# Editing a minibinder against a deazaflavin-dependent oxidoreductase

This site posed a mixed chemical problem: a binder had to satisfy exposed backbone groups, cover aromatic side chains and accommodate several arginines. The target was a nitroreductase family deazaflavin-dependent oxidoreductase from Actinomycetes, and the binder had 71 residues.

Target sequence: MNRSYLRPSWPARVIGGRMARLFQPAVVHTLTVPGRVTGRPRSIAVAVLEHAGEQYLVSAYGDSEWSRNMRAAGHARLRDRSGTRLIETAEVPPEERSPLLTEYLRKYGRFPTVQRSFDTLPDSADHPTFRIVSQRPA

Starting binder: GPPLTAIVDQEPPDPGGGEFSTARVHVRLVDDRTGRVVFEKTYRDVLAPPDDPANRRFIAEAAVARALAEQ

Predicted structure:
């Protein structure tokens, strides 16, 4: 548990509406991917990026266990408040990632660690990205 | 508006290996003049990146902004 004391100033009160979107409950998705070594399901909370009518999963912090599992499996379960869907993915080639990563940063780069990750890893090849190419109810 | 102090209690996000998890954030707005709590709410399912002091500061500021908008 971490406790903070803040004294809101007049500018902070004006800025408040801009930040409120971070607390929208429908944003959280649970991704369940078969582990590439064990086959056992591995679950994590992720953000789903919408861009140009398609949905994407982005590994913002570089290559990770979930991105490696996703690459190996090519399918997963994606759960939100409305239900669970079975998804299939195709990995986006590095040369096609730039507009997706730009949009990801526009949405999530306000978190300091997200911005820092992209500052530290500016090459799109370091951010595995997966297009959701089919989905159906589980 | 009146001078306020916000007391923010943050549950650390789940340390699992995802890009984002959920966190619980509790906010109390206290009227500095009277010492009374004038607003109190727990925000559940707050989108949270992995635990880091910078993210904690941003989340606390965002939670206070949300509470002020709802007050």

All structures and binding effects described here were computed, and none was measured. Each variant was made from, and compared with, the best design so far, called the parent. Edits always refer to the binder.

## 1. Y43F and N55L

In the binder's third strand, Y43 lay against target F23, while N55 in the helix hydrogen-bonded to the backbone and side chain of target T113. The modelled interaction became much weaker, and the binder could not be placed reliably. Leucine cannot make asparagine's side-chain hydrogen bonds, a plausible cause, although the tyrosine hydroxyl was removed too.

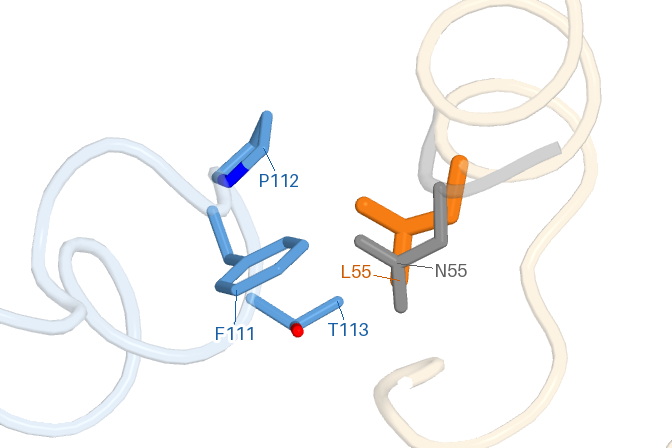
N55L, with the old side chain in gray, the new in orange, and target F111, P112 and T113 in blue. Here and below, any dashes link polar atoms that lie close in one sampled model; the text goes by what most predictions agree on, which may be fewer bonds.

## 2. R66N

Helix residue R66 rested against target F23. Asparagine left the modelled interaction essentially unchanged, so the parent stayed. N66 touched target F23 and A20, while binder D45 lost its salt bridge to target R81. A positive charge at position 66 appeared dispensable.

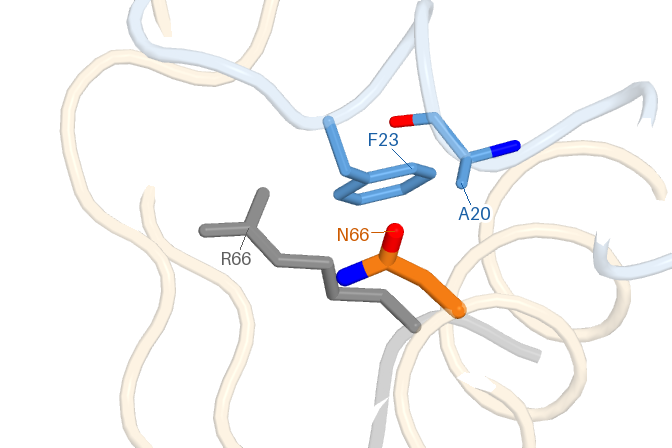
R66N beside target A20 and F23.

## 3. D52S and A65L

Loop residue D52 contacted target T113 and formed a salt bridge with target R116; helix residue A65 met target G16. Together, the edits greatly weakened the modelled interaction, leaving no dependable binding geometry. Either the missing charge pair or crowding by the branched leucine could have been responsible.

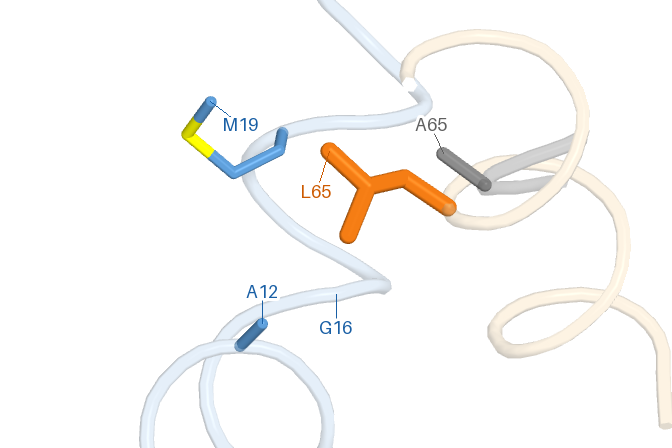
A65L near target A12, G16 and M19.

## 4. P50D

P50, in a binder loop, sat against target Y61. The modelled interaction got weaker. D50 touched target T113 instead, and binder D45 and R66 lost their respective contacts with target R81 and F23. Proline probably offered both a nonpolar face for the tyrosine and useful loop stiffness.

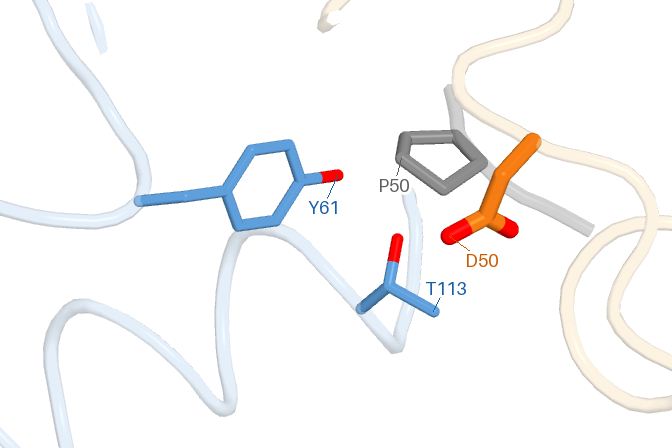
P50D with target Y61 and T113.

## 5. F58Y and A63G

On the helix, F58 nestled among target M19, L22, R110, F111 and P112, and A63 touched target F23. The modelled interaction held about level, and neither edit was kept. Y58 retained only target R110 and F111, and binder positions 43, 46 and 63 lost target F23. New contacts from binder F20 to target Y104 and binder N55 to target F111 may have compensated.

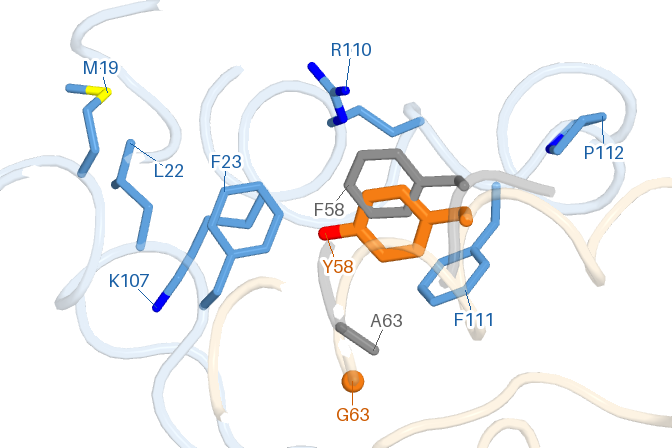
F58Y and A63G among target M19, L22, F23, R110, F111 and P112.

## 6. R28K

R28, on the second strand, stood near the similarly charged target R3. Lysine made no clear difference to the modelled interaction and was not retained. It found no lasting partner on the target, suggesting that the neighbouring arginines had cost little.

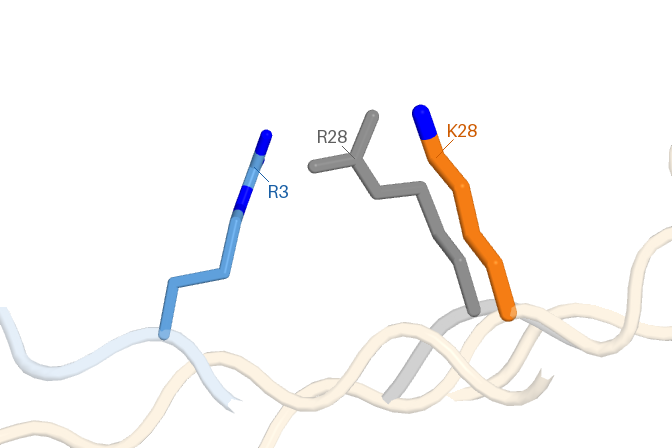
R28K near target R3.

## 7. P15L

Loop residue P15 had no persistent contact with the target. With leucine, the modelled interaction became much stronger, and this variant became the parent. L15 formed a backbone hydrogen bond with target A45, binder F20 gained one with target V46, and binder A60 reached target L6. Proline lacks an amide hydrogen and restricts the backbone, so replacing it probably let the loop pair with the target strand.

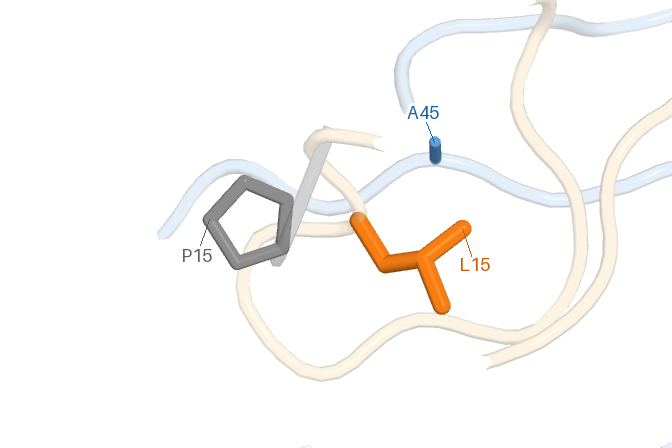
P15L beside target A45, with the old binder laid onto the new pose.

## 8. Y43H and R66N

Binder Y43 and R66 both touched target F23, from strand and helix respectively. The pair strengthened the modelled interaction and was carried forward. Both new residues still met target F23, while binder L68 gained target A12 and binder A69 gained target G16. Smaller side chains may have let the helix settle closer. R66N alone had been neutral in the earlier parent, so the gain could reflect histidine, the combination or the changed background.

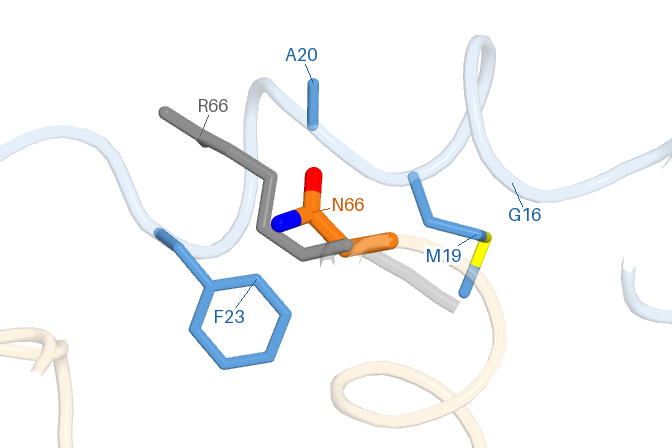
R66N with target G16, M19, A20 and F23.

## 9. T5S and P49D

T5, on the first strand, only grazed target residues 5 to 8, whereas loop residue P49 lay against target F111. A large weakening of the modelled interaction followed. S5 hydrogen-bonded to target R7, but D49 had no stable partner, and binder L15, E19 and F20 lost backbone bonds to target A45 and V46. Placing a carboxylate beside an aromatic face seemed the likelier cause, though neither edit was tried alone.

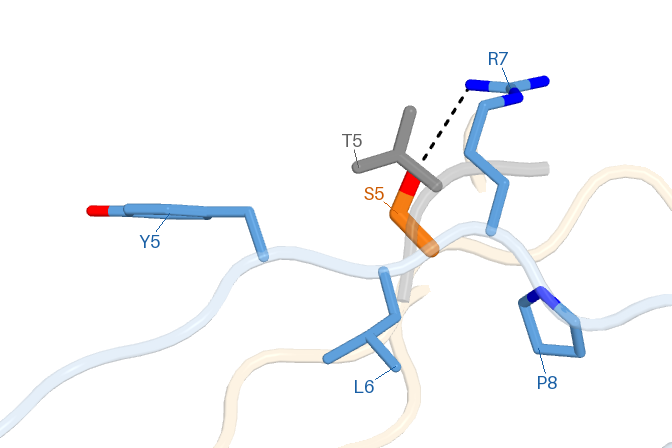
T5S alongside target Y5, L6, R7 and P8.

## 10. A6L

First-strand residue A6 touched target L6 and paired with its backbone. The modelled interaction weakened sharply. The new leucine kept those contacts and added target P8, but the backbone bonds from binder L15 and F20 to target A45 and V46, respectively, disappeared. The extra bulk may have shifted the binder enough to spoil that distant pairing.

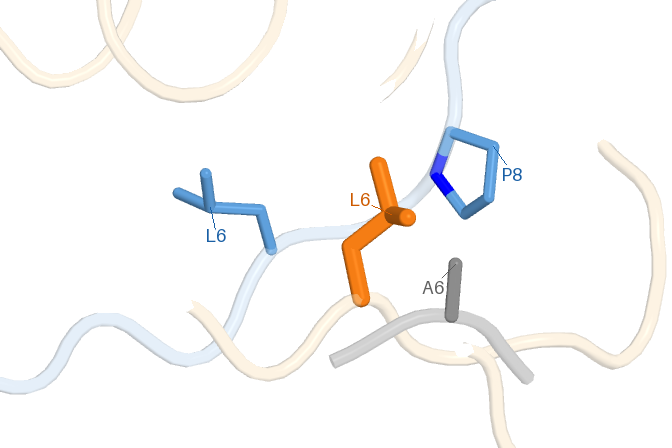
A6L with target L6 and P8, the old binder overlaid on the new pose.

## 11. L15E

Binder L15 had been bonded through its backbone to target A45. Glutamate made the modelled interaction far weaker. E15 disengaged from the target, and binder F20 lost its bond to target V46. Because glutamate also has an amide hydrogen, removing proline was apparently insufficient: the loop probably needed a nonpolar side chain here as well.

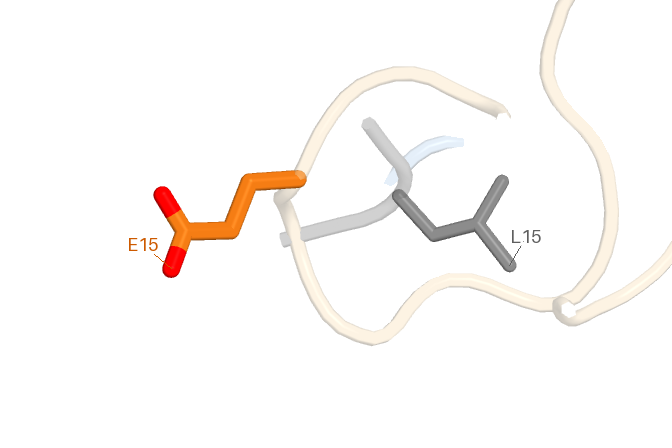
L15E, with the old binder laid onto the new pose and no target residue close enough to draw.

## 12. R24M and F58K

Second-strand R24 brushed target M1, and helix residue F58 occupied the patch spanning target M19, L22 and R110 to P112. This variant's modelled interaction was much weaker. M24 made no lasting contact, K58 kept only target F111 and P112, and the loop lost backbone bonds to target A45 and V46. Since tyrosine had been tolerated, exchanging a ring for a charge at position 58 was the likely problem, though R24M could have contributed.

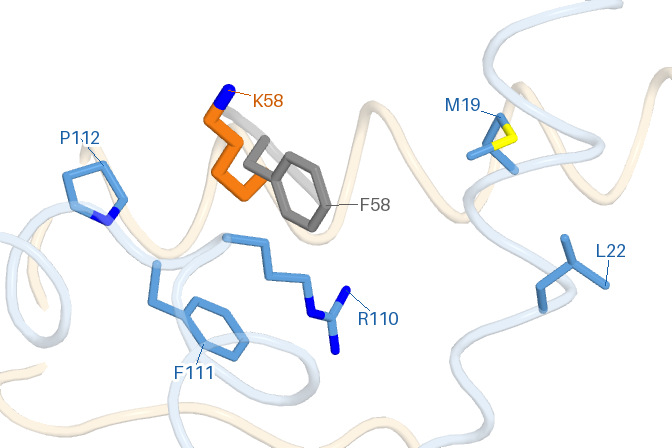
F58K among target M19, L22, R110, F111 and P112.

## 13. R28N and A65Q

Binder R28 remained near target R3, while binder A65 lightly touched target A12, G16 and M19. The modelled interaction stayed much the same, and the parent was retained. N28 had no regular target partner, and Q65 leaned on target M19. Removing the like charge brought no evident benefit, and position 65 seemed to have room for a flexible side chain.

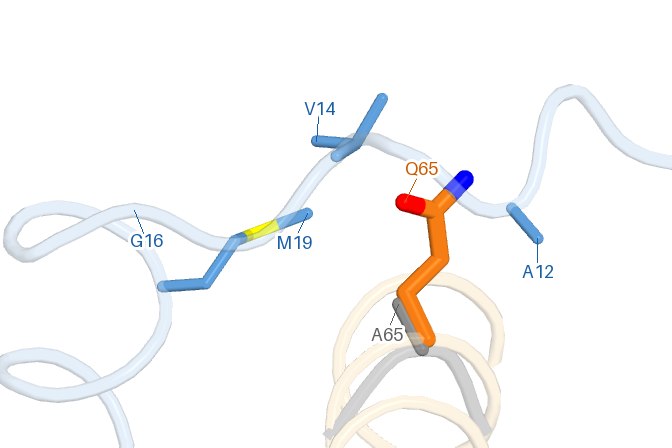
A65Q near target A12, V14, G16 and M19.

## 14. T22G

T22, in the second strand, rested on target V28. The edit left the modelled interaction much weaker. Glycine scarcely reached that valine, and binder I59 lost target F111, although some contacts formed elsewhere. Threonine probably supplied both contact surface and a preference for strand geometry, which glycine lacks.

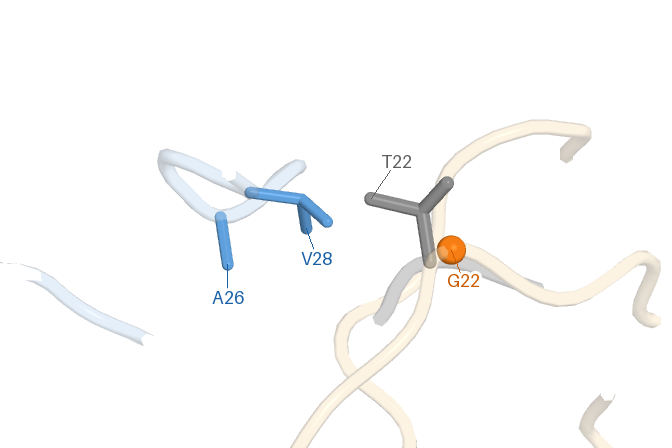
T22G beside target A26 and V28.

## 15. P2A and L68F

P2, near the binder's amino terminus, had no consistent target contact; helix residue L68 met target P8, A12 and R13. No appreciable change in the modelled interaction resulted, and the edits were dropped. A2 stayed unengaged and F68 kept leucine's partners, so the larger ring apparently added little.

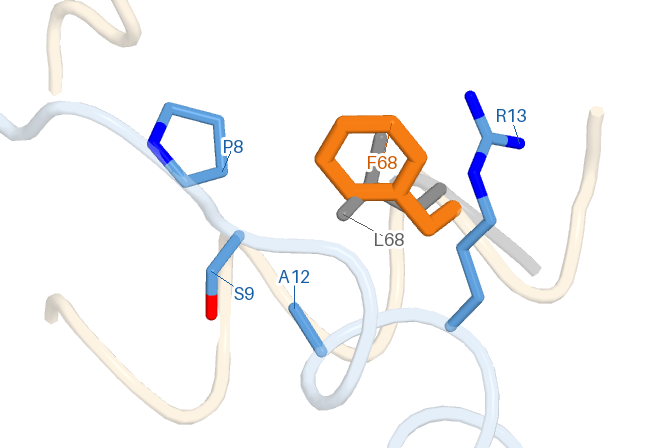
L68F with target P8, S9, A12 and R13.

## 16. D45A

Binder loop residue D45 touched target P25, shared a backbone bond with target A26 and formed a salt bridge with target R81. The modelled interaction grew far weaker. Alanine retained none of these contacts, and backbone bonds to target A45 and V46 were lost too. The carboxylate likely helped hold the binder in register in this parent.

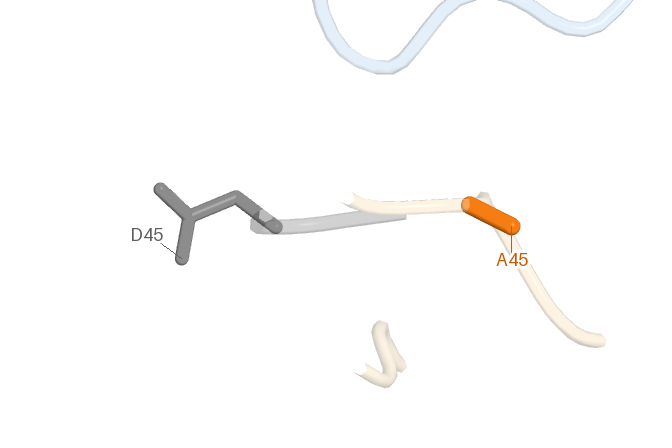
D45A, with the old binder overlaid on the new pose and no target residue near enough to show.

## 17. P12S and V25I

Loop residue P12 skimmed target M1 and N2, and second-strand V25 only just reached target F23. The modelled interaction got stronger, and both edits were kept. S12 hydrogen-bonded to target N2, I25 settled against target F23, and binder L15 added packing against target A45. The new polar group and the longer nonpolar side chain could each have helped, but their effects were not separated.

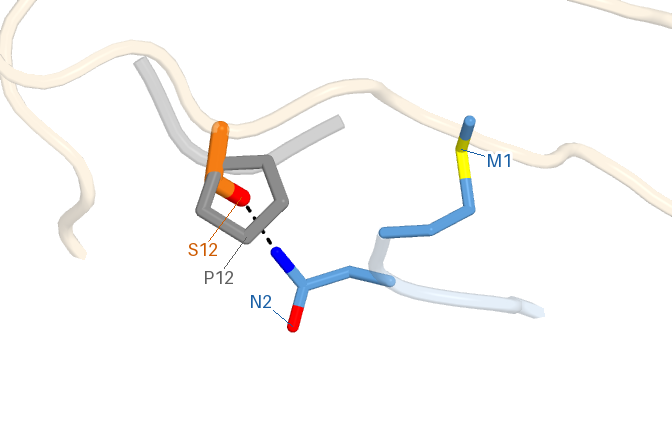
P12S beside target M1 and N2.

## The resulting design

The best design was variant 17, carrying P12S, P15L, V25I, Y43H and R66N. Its modelled interaction was much stronger than the starting binder's, and its interface was predicted with confidence.

Final binder: GPPLTAIVDQESPDLGGGEFSTARIHVRLVDDRTGRVVFEKTHRDVLAPPDDPANRRFIAEAAVANALAEQ

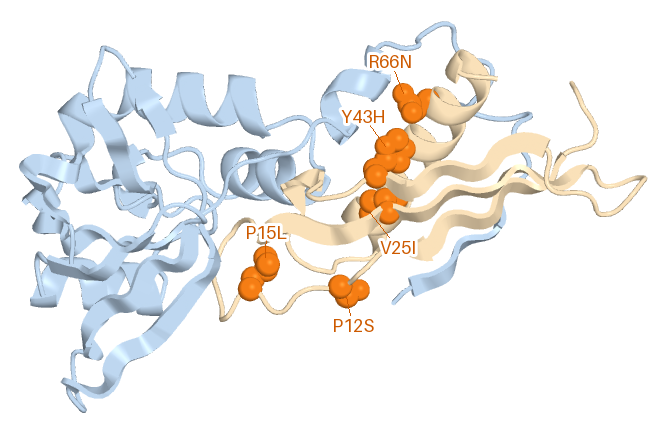
The whole final complex, with the target pale blue, the binder pale orange and side chains that differ from the start as orange spheres.

## What the predictions favored

The predictions favored backbone pairing in two places: binder positions 6, 8 and 10 along the target's amino-terminal strand, and positions 15, 19 and 20 against target A45 and V46. The latter pairing frayed in several of the variants with much weaker modelled interactions. It fared best with leucine rather than proline or glutamate at 15, and with a small alanine at 6.

Around target F111, the preferred binder offered an aromatic ring at 58 and proline at 49, with another proline at 50 for target Y61. Binder I25, H43 and N66 suited target F23, although each arrived in a paired edit. Threonine at 22 covered target V28, aspartates at 45 and 52 answered target R81 and R116, and asparagine at 55 bonded to target T113; the evidence for 49, 52, 55 and 58 also came from paired edits. Binder positions 2, 28 and 68 tolerated the changes tried. Overall, the predictions argued against putting charges on nonpolar contacts, stripping polar anchors or adding bulk at position 6, even when it gained a local contact.